Engineer: The target is an SHSP domain-containing protein from a eukaryote: MAATPADVVEYPVSYVFVVDMPRIRASEIKVQIENDNVLVVSGERKREKEEGAKYLSMERRTGKFLRRFALPENANVETVTAACQDGVLRVAVEKVRPPEPKTKTIKVKAR

The starting minibinder is: QSEYERLKAGALRTIAEAERQAGRLSPEYREHLAVMVAMLAEAIEQRELTESQARFLTRNIERILQ

Structure prediction before any mutation:
Amino acid sequence: MAATPADVVEYPVSYVFVVDMPRIRASEIKVQIENDNVLVVSGERKREKEEGAKYLSMERRTGKFLRRFALPENANVETVTAACQDGVLRVAVEKVRPPEPKTKTIKVKAR
Amino acid sequence: QSEYERLKAGALRTIAEAERQAGRLSPEYREHLAVMVAMLAEAIEQRELTESQARFLTRNIERILQ
Repeated sequence: MAATPADVVEYPVSYVFVVDMPRIRASEIKVQIENDNVLVVSGERKREKEEGAKYLSMERRTGKFLRRFALPENANVETVTAACQDGVLRVAVEKVRPPEPKTKTIKVKAR
Repeated sequence: QSEYERLKAGALRTIAEAERQAGRLSPEYREHLAVMVAMLAEAIEQRELTESQARFLTRNIERILQ
């Protein structure tokens, strides 16, 4: 099981996860949030059914994939969206709106 | 007429406004805007734009532009 290549890009207002998904349709990709702090991208690469034809050689990659990304503490998990274009999945997550410039927010651990 | 066409029209207005405002942004914010606009435009082109996706991308674009 090979790791799916991915970049994590920090922008001023959001994070964007860029995941290579060659030959995968958007309907075959699942994007989930676990424990309010992990982005999970999963799916399965399948060969298209070729009616009236027979494969003489099969070397293209198929199979299930799974990637987990730890979300930064300032990621707003309520704001996840995804789009897939030309075999590249982009998942955008907004940052929590920062406080006023002279205000420092102290992160308080739950419990 | 259709809910999709209304959604598409709103998204296109958002893209047009973003393009008008892009020049005032720092390079970092302009790059961020470009990625969000590209995601919105791609969803329109593929005819896959959903209401939640449009809402998210529009809100994010507005935050970038403020």

Analyst: All structures and binding effects here come from computation, not measurement.

Engineer: What does R59Y, in the binder's third helix, do?

Analyst: It is predicted to diminish binding sharply. Binder Arg59 forms a salt bridge with target Glu94, which a neutral tyrosine cannot do. The variant has no reliable placement on the target, so blaming the lost charge is an inference.

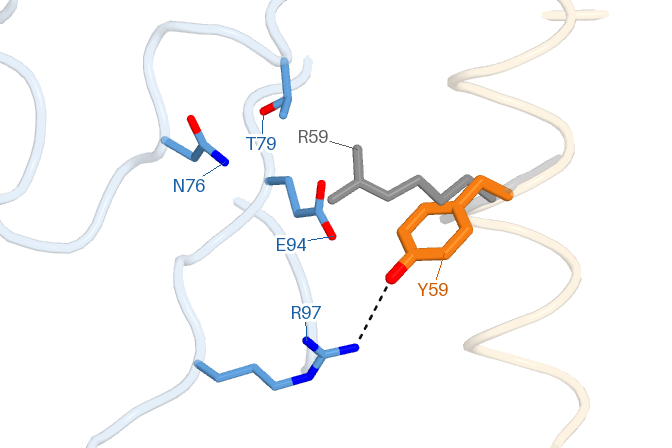
R59Y, with the old side chain gray, the new one orange, and target Thr79, Glu94 and Arg97 blue. Here and below, any dashes link polar atoms that lie close in one sampled model; the text counts only contacts that most of the models share.

Engineer: And R63A, one turn further along?

Analyst: That variant is expected to be a much weaker binder. Arg63 lies against target Val13, pairs with Glu94 and hydrogen-bonds to the Lys95 backbone. Alanine's methyl group can form neither polar link, which may be why no convincing complex emerges.

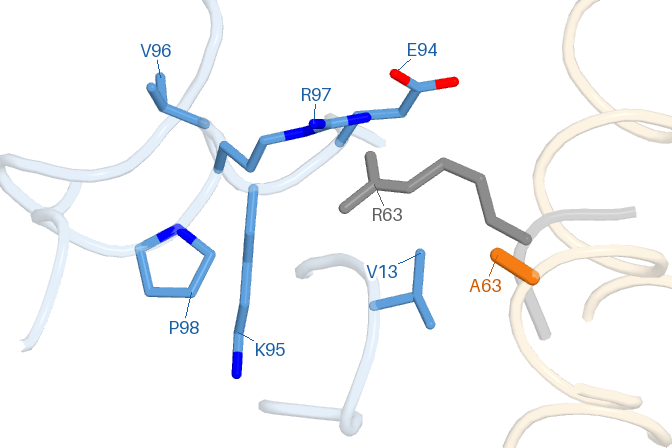
R63A beside target Val13, Glu94, Lys95 and Arg97.

Engineer: How does Y29L fare in the second helix?

Analyst: Computed binding goes down. Leucine touches target Pro12 as tyrosine does, but contacts shift elsewhere. Binder Val35, Met39 and Gln53 gain some, while His32 stops packing against target Ser14, Ile64 leaves Val13, and Arg63 loses its bond to Lys95. The ring may help seat this end of the binder.

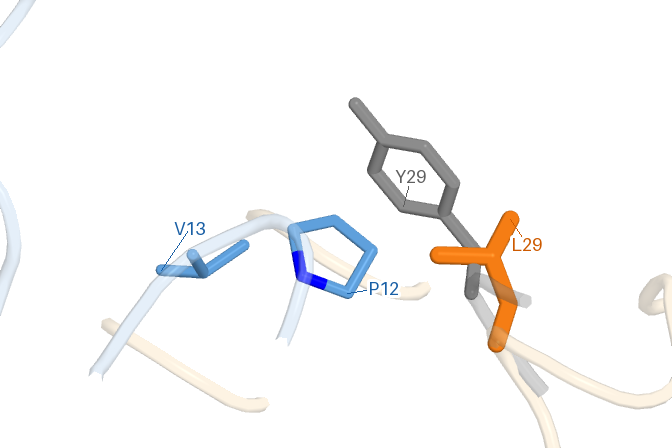
Y29L with target Pro12 and Val13.

Engineer: What about reversing a charge with R63E?

Analyst: The predicted effect is negative, and the binding geometry becomes uncertain. Glutamate puts an acid where arginine pairs with target Glu94, so repulsion is plausible. The contacts do not explain why it costs less than alanine.

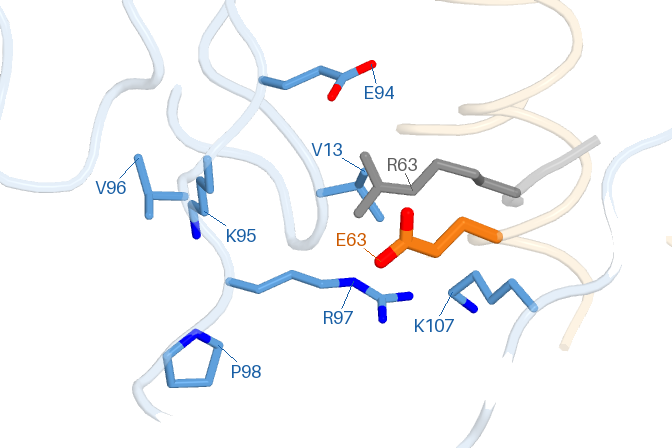
R63E near target Val13, Glu94, Lys95 and Arg97.

Engineer: What happens with E31L, in the second helix?

Analyst: It is predicted to bind far worse. Glu31 rests against target Tyr11. Leucine might seem a reasonable partner for an aromatic ring, but the variant finds no dependable position, and that single original contact does not account for so large a loss.

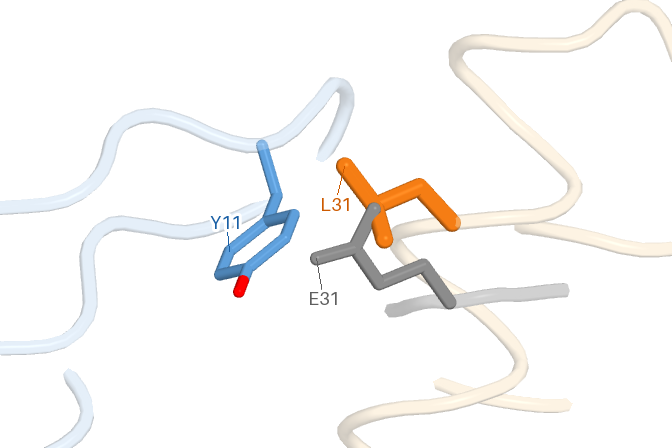
E31L next to target Tyr11.

Engineer: And E28F, a turn earlier?

Analyst: Computed binding falls steeply. Glu28 sits against Pro12 in a target loop. A rigid phenyl ring may be too bulky there, though without a trustworthy structure for the variant that remains a guess.

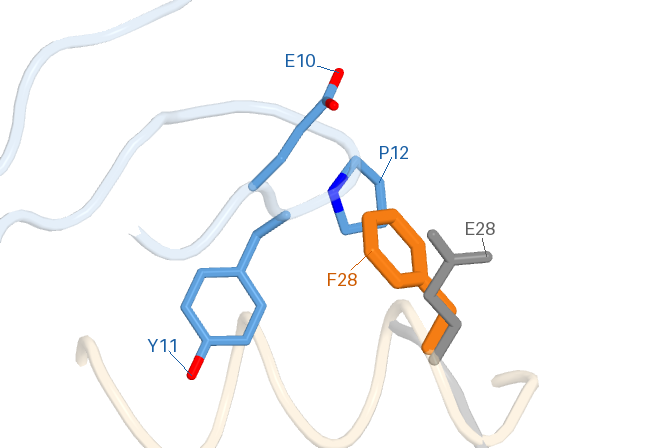
E28F laid onto the earlier design's pose, with target Glu10, Tyr11 and Pro12.

Engineer: What does methionine do at binder position 59, as R59M?

Analyst: The predicted effect is strongly negative, with no settled binding arrangement. Methionine is long and flexible like arginine but cannot form the salt bridge to target Glu94. Together with the tyrosine result, this suggests that the positive charge matters.

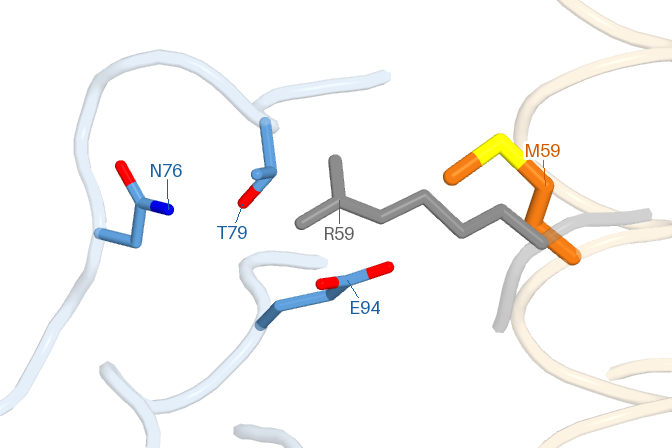
R59M with target Asn76, Thr79 and Glu94.

Engineer: How about E42I, further down the second helix?

Analyst: It is predicted to boost binding, so this variant replaces the starting design as the template for further substitutions. Glu42 touches and hydrogen-bonds to target Gln85. Isoleucine gives up the bond but packs against both Gln85 and Ala83, so a branched nonpolar side chain seems to suit this strand surface. Elsewhere, binder Gln46 gains a hydrogen bond to the target's Cys84 backbone, while Val35 reaches target Val16 and Met39 reaches Thr81.

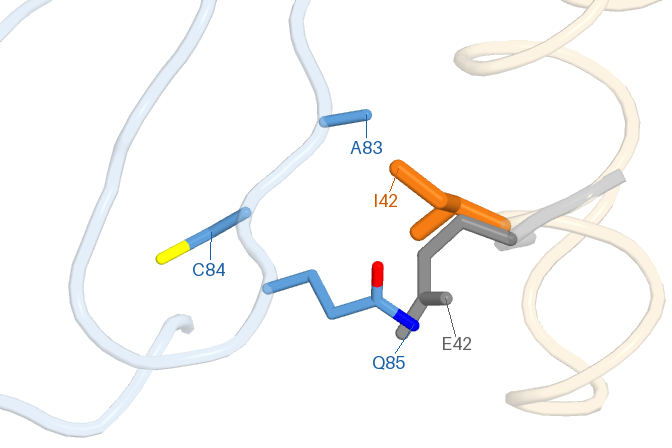
E42I alongside target Ala83, Cys84 and Gln85.

Engineer: On that template, what does H32A do in the second helix?

Analyst: It is expected to be a far weaker binder. His32 fits against the target's Tyr11, Pro12, Val13 and Ser14, where a loop enters a strand, and supplies hydrogen bonding as well. Alanine removes the ring and its polar atoms, and the complex becomes uncertain, as might follow from losing an anchor.

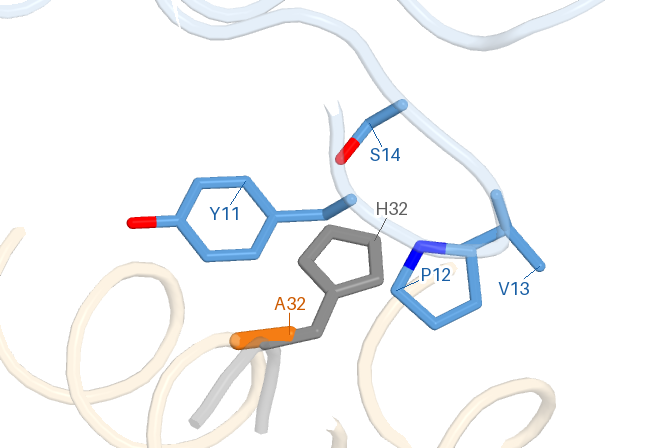
H32A with target Tyr11, Pro12, Val13 and Ser14.

Engineer: What about Q53D, in the third helix?

Analyst: It is predicted to diminish binding greatly. Gln53 hydrogen-bonds to the backbone of target Ala82, whereas aspartate only grazes Thr81. Being shorter and lacking a hydrogen-bond donor, it probably cannot engage that backbone. Binder His32 also loses its bond to the target's Ser14 backbone, and Asn60 its bond to Glu94.

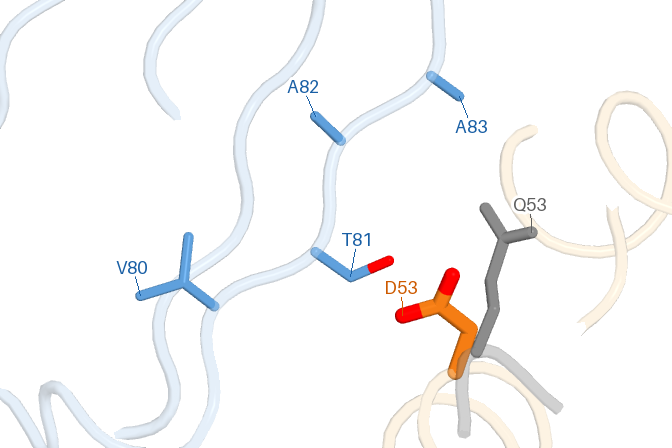
Q53D near target Thr81, Ala82 and Ala83.

Engineer: And L57F, a turn along that helix?

Analyst: Computed binding goes up, and the template now carries E42I+L57F. Both leucine and phenylalanine lie against target Thr81, but the broader ring may cover it better. Binder Gln53 gains a hydrogen bond to that threonine and Arg59 packs against Glu94, although Met39 loses touch with target Thr81 and Phe56 with Val80.

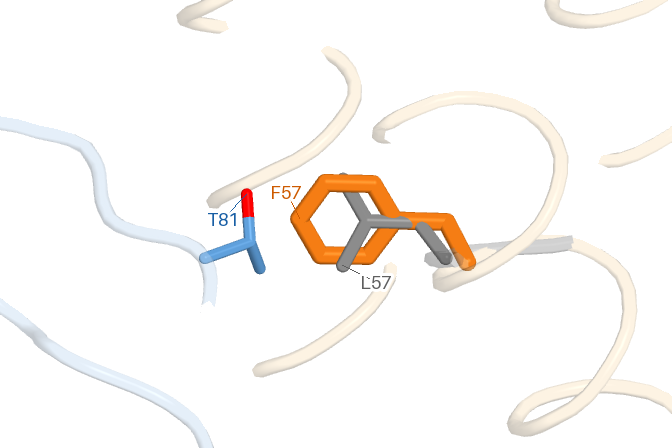
L57F beside target Thr81.

Engineer: How does H32M compare with this template?

Analyst: It is predicted to bind much worse, and its position on the target is unresolved. Methionine offers nonpolar bulk, but presumably replaces neither histidine's flat ring against the loop nor its hydrogen bond to target Ser14.

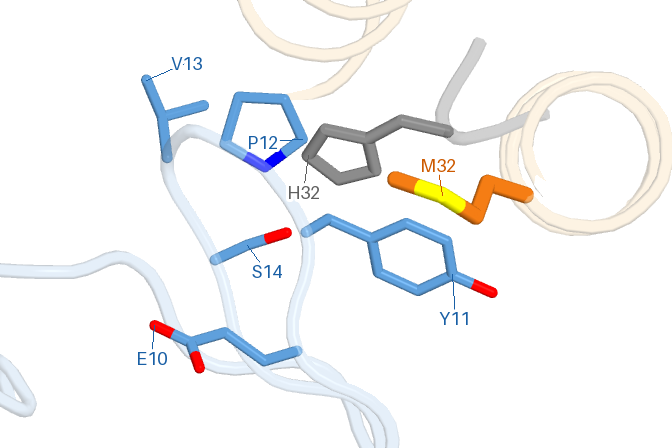
H32M with the target stretch from Glu10 to Ser14.

Engineer: What about an aromatic ring there, with H32F?

Analyst: The predicted effect is again strongly negative, with no well-defined complex. Phenylalanine is flat like histidine but has no nitrogen to bond with target Ser14. A ring alone appears insufficient.

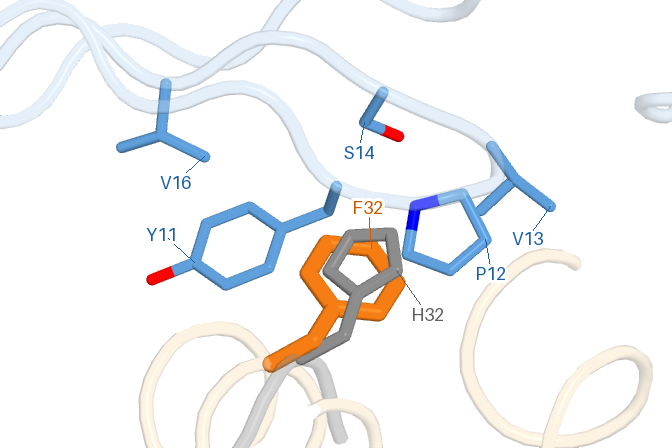
H32F near target Tyr11, Pro12, Ser14 and Val16.

Engineer: And H32W, whose ring contains a nitrogen?

Analyst: Computed binding drops a long way. Tryptophan still contacts target Tyr11, Pro12 and Val13, but loses Ser14 entirely. Binder Arg63 also loses its bond to the target's Lys95 backbone, and Ile64 comes off Val13. The larger ring probably cannot present its nitrogen as histidine does.

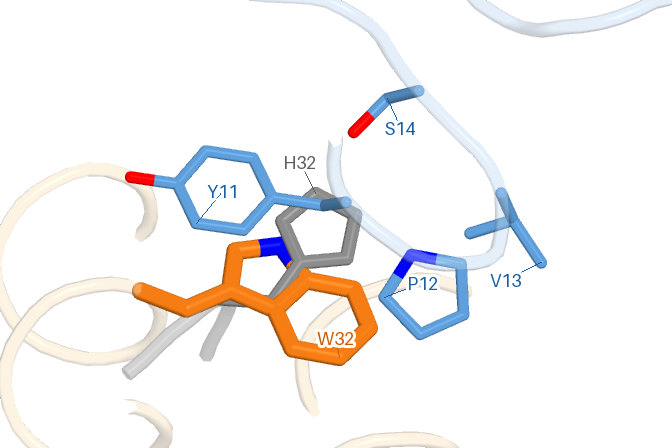
H32W beside target Tyr11, Pro12, Val13 and Ser14.

Engineer: Back in the third helix, what does R63Y do?

Analyst: This variant is expected to be a much weaker binder. Tyrosine keeps the contact with target Val13, but the Glu94 salt bridge, the Lys95 backbone bond and the packing against Arg97 all disappear. Binder Arg59 and Ile64 lose packing too. All the replacements at position 63 point to a need for arginine's reach and polar tip.

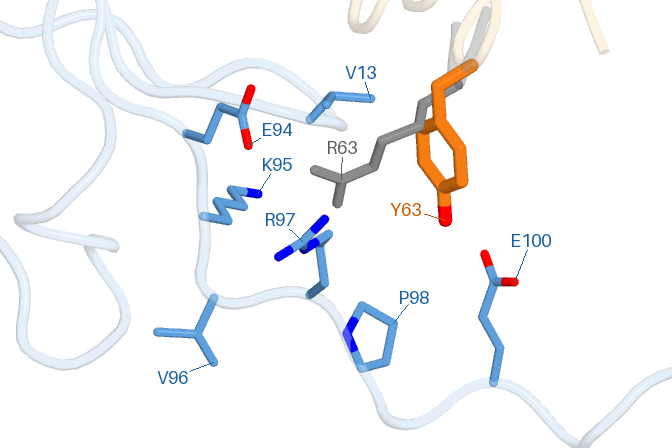
R63Y with target Val13, Glu94, Lys95 and Arg97.

Engineer: How does the small, polar substitution H32S turn out?

Analyst: It is predicted to bind worse, though the penalty is smaller than for the other His32 replacements. Serine touches only target Tyr11 and makes no bond to Ser14. A small polar group may be easier to accommodate, but the contacts do not establish why.

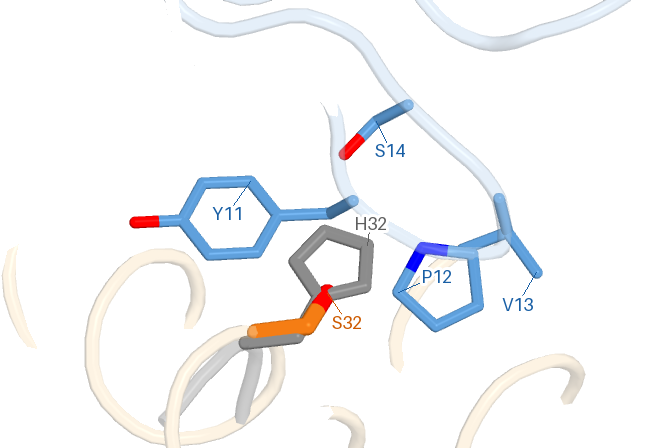
H32S alongside target Tyr11 through Ser14.

Engineer: What about F56N, in the third helix?

Analyst: It is predicted to bind better, making E42I+F56N+L57F the template. Phe56 spreads over target Thr79, Thr81, Ala92, Val93 and Glu94. Asparagine keeps only Thr79 but adds a hydrogen bond to the Val80 backbone. Binder Asn60 gains bonds to target Ser14 and Glu94, and Met36 reaches Ala92, while Val35, Gln53 and Arg59 each lose a contact. The smaller amide may let the helix settle differently while satisfying an exposed backbone group.

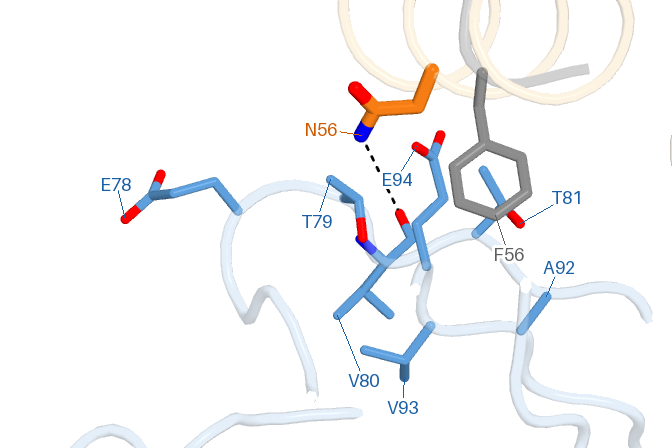
F56N among target Thr79, Val80, Thr81, Ala92 and Glu94.

Engineer: And N60R, one turn on?

Analyst: Computed binding goes down sharply. Asn60 hydrogen-bonds to target Ser14 and lies against Glu94, bonding to it through its own backbone. Arginine could in principle pair with that glutamate, but may be too long for the space. The variant cannot be placed reliably, so crowding is only an inference.

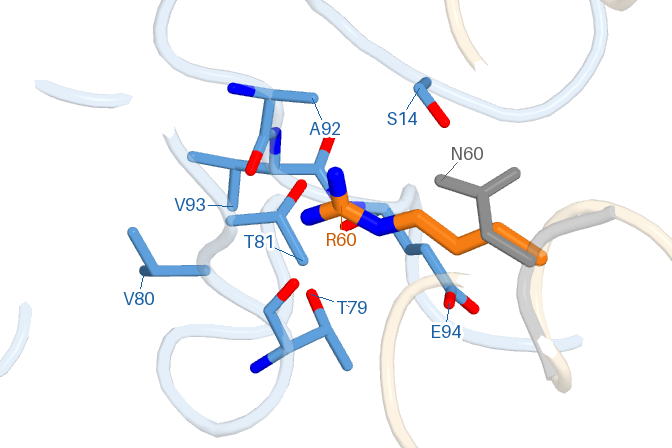
N60R laid onto the earlier design's pose, with target Ser14, Thr79, Ala92 and Glu94.

Engineer: What does E28N do in the second helix?

Analyst: Predicted binding is essentially unchanged, and the template keeps Glu28. Asparagine rests against target Pro12 just as glutamate does. The negative charge seems dispensable, so the earlier phenylalanine result more likely reflects bulk or lost polarity.

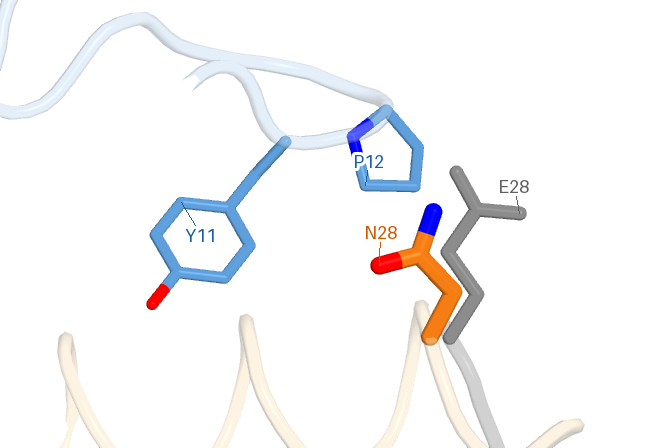
E28N next to target Tyr11 and Pro12.

Engineer: Which variant ranks highest overall?

Analyst: E42I+F56N+L57F, which is predicted to bind far better than the starting design and has a confidently modelled interface. Its sequence is: QSEYERLKAGALRTIAEAERQAGRLSPEYREHLAVMVAMLAIAIEQRELTESQARNFTRNIERILQ

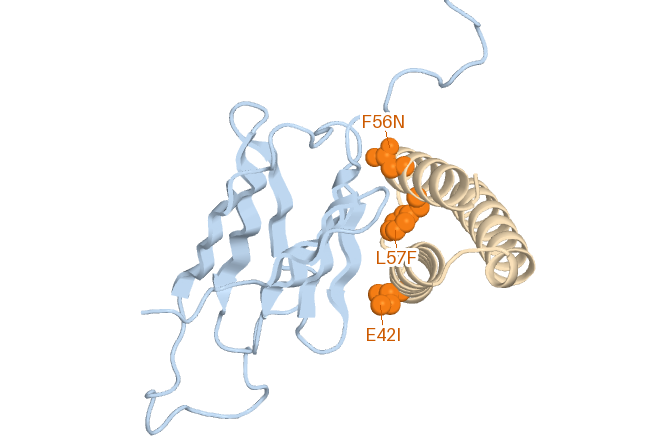
The final complex, with the target pale blue, the binder pale orange, and the side chains of E42I+F56N+L57F as orange spheres.

Engineer: So what does this target want from a binder?

Analyst: On the second helix, the predictions favor histidine at 32, combining a fit against the target's Tyr11 loop with a hydrogen bond to Ser14. Tyr29 and Glu31 flank it, and position 28 accepts either glutamate or asparagine. Nonpolar Ile42 suits target Ala83 and Gln85.

On the third helix, they favor amides at 53 and 56 to bond with the target backbone, phenylalanine at 57 over Thr81, a compact asparagine at 60, and arginines at 59 and 63 near Glu94. Only Arg63 keeps that salt bridge in the final model.

They argue against replacing His32 or either arginine, putting leucine at 29 or 31, placing bulky residues at 28 or 60, and shortening Gln53 to an acid. Extra nonpolar surface appears to help at 42 and 57, while much of the remaining interface seems to depend on well-placed polar groups.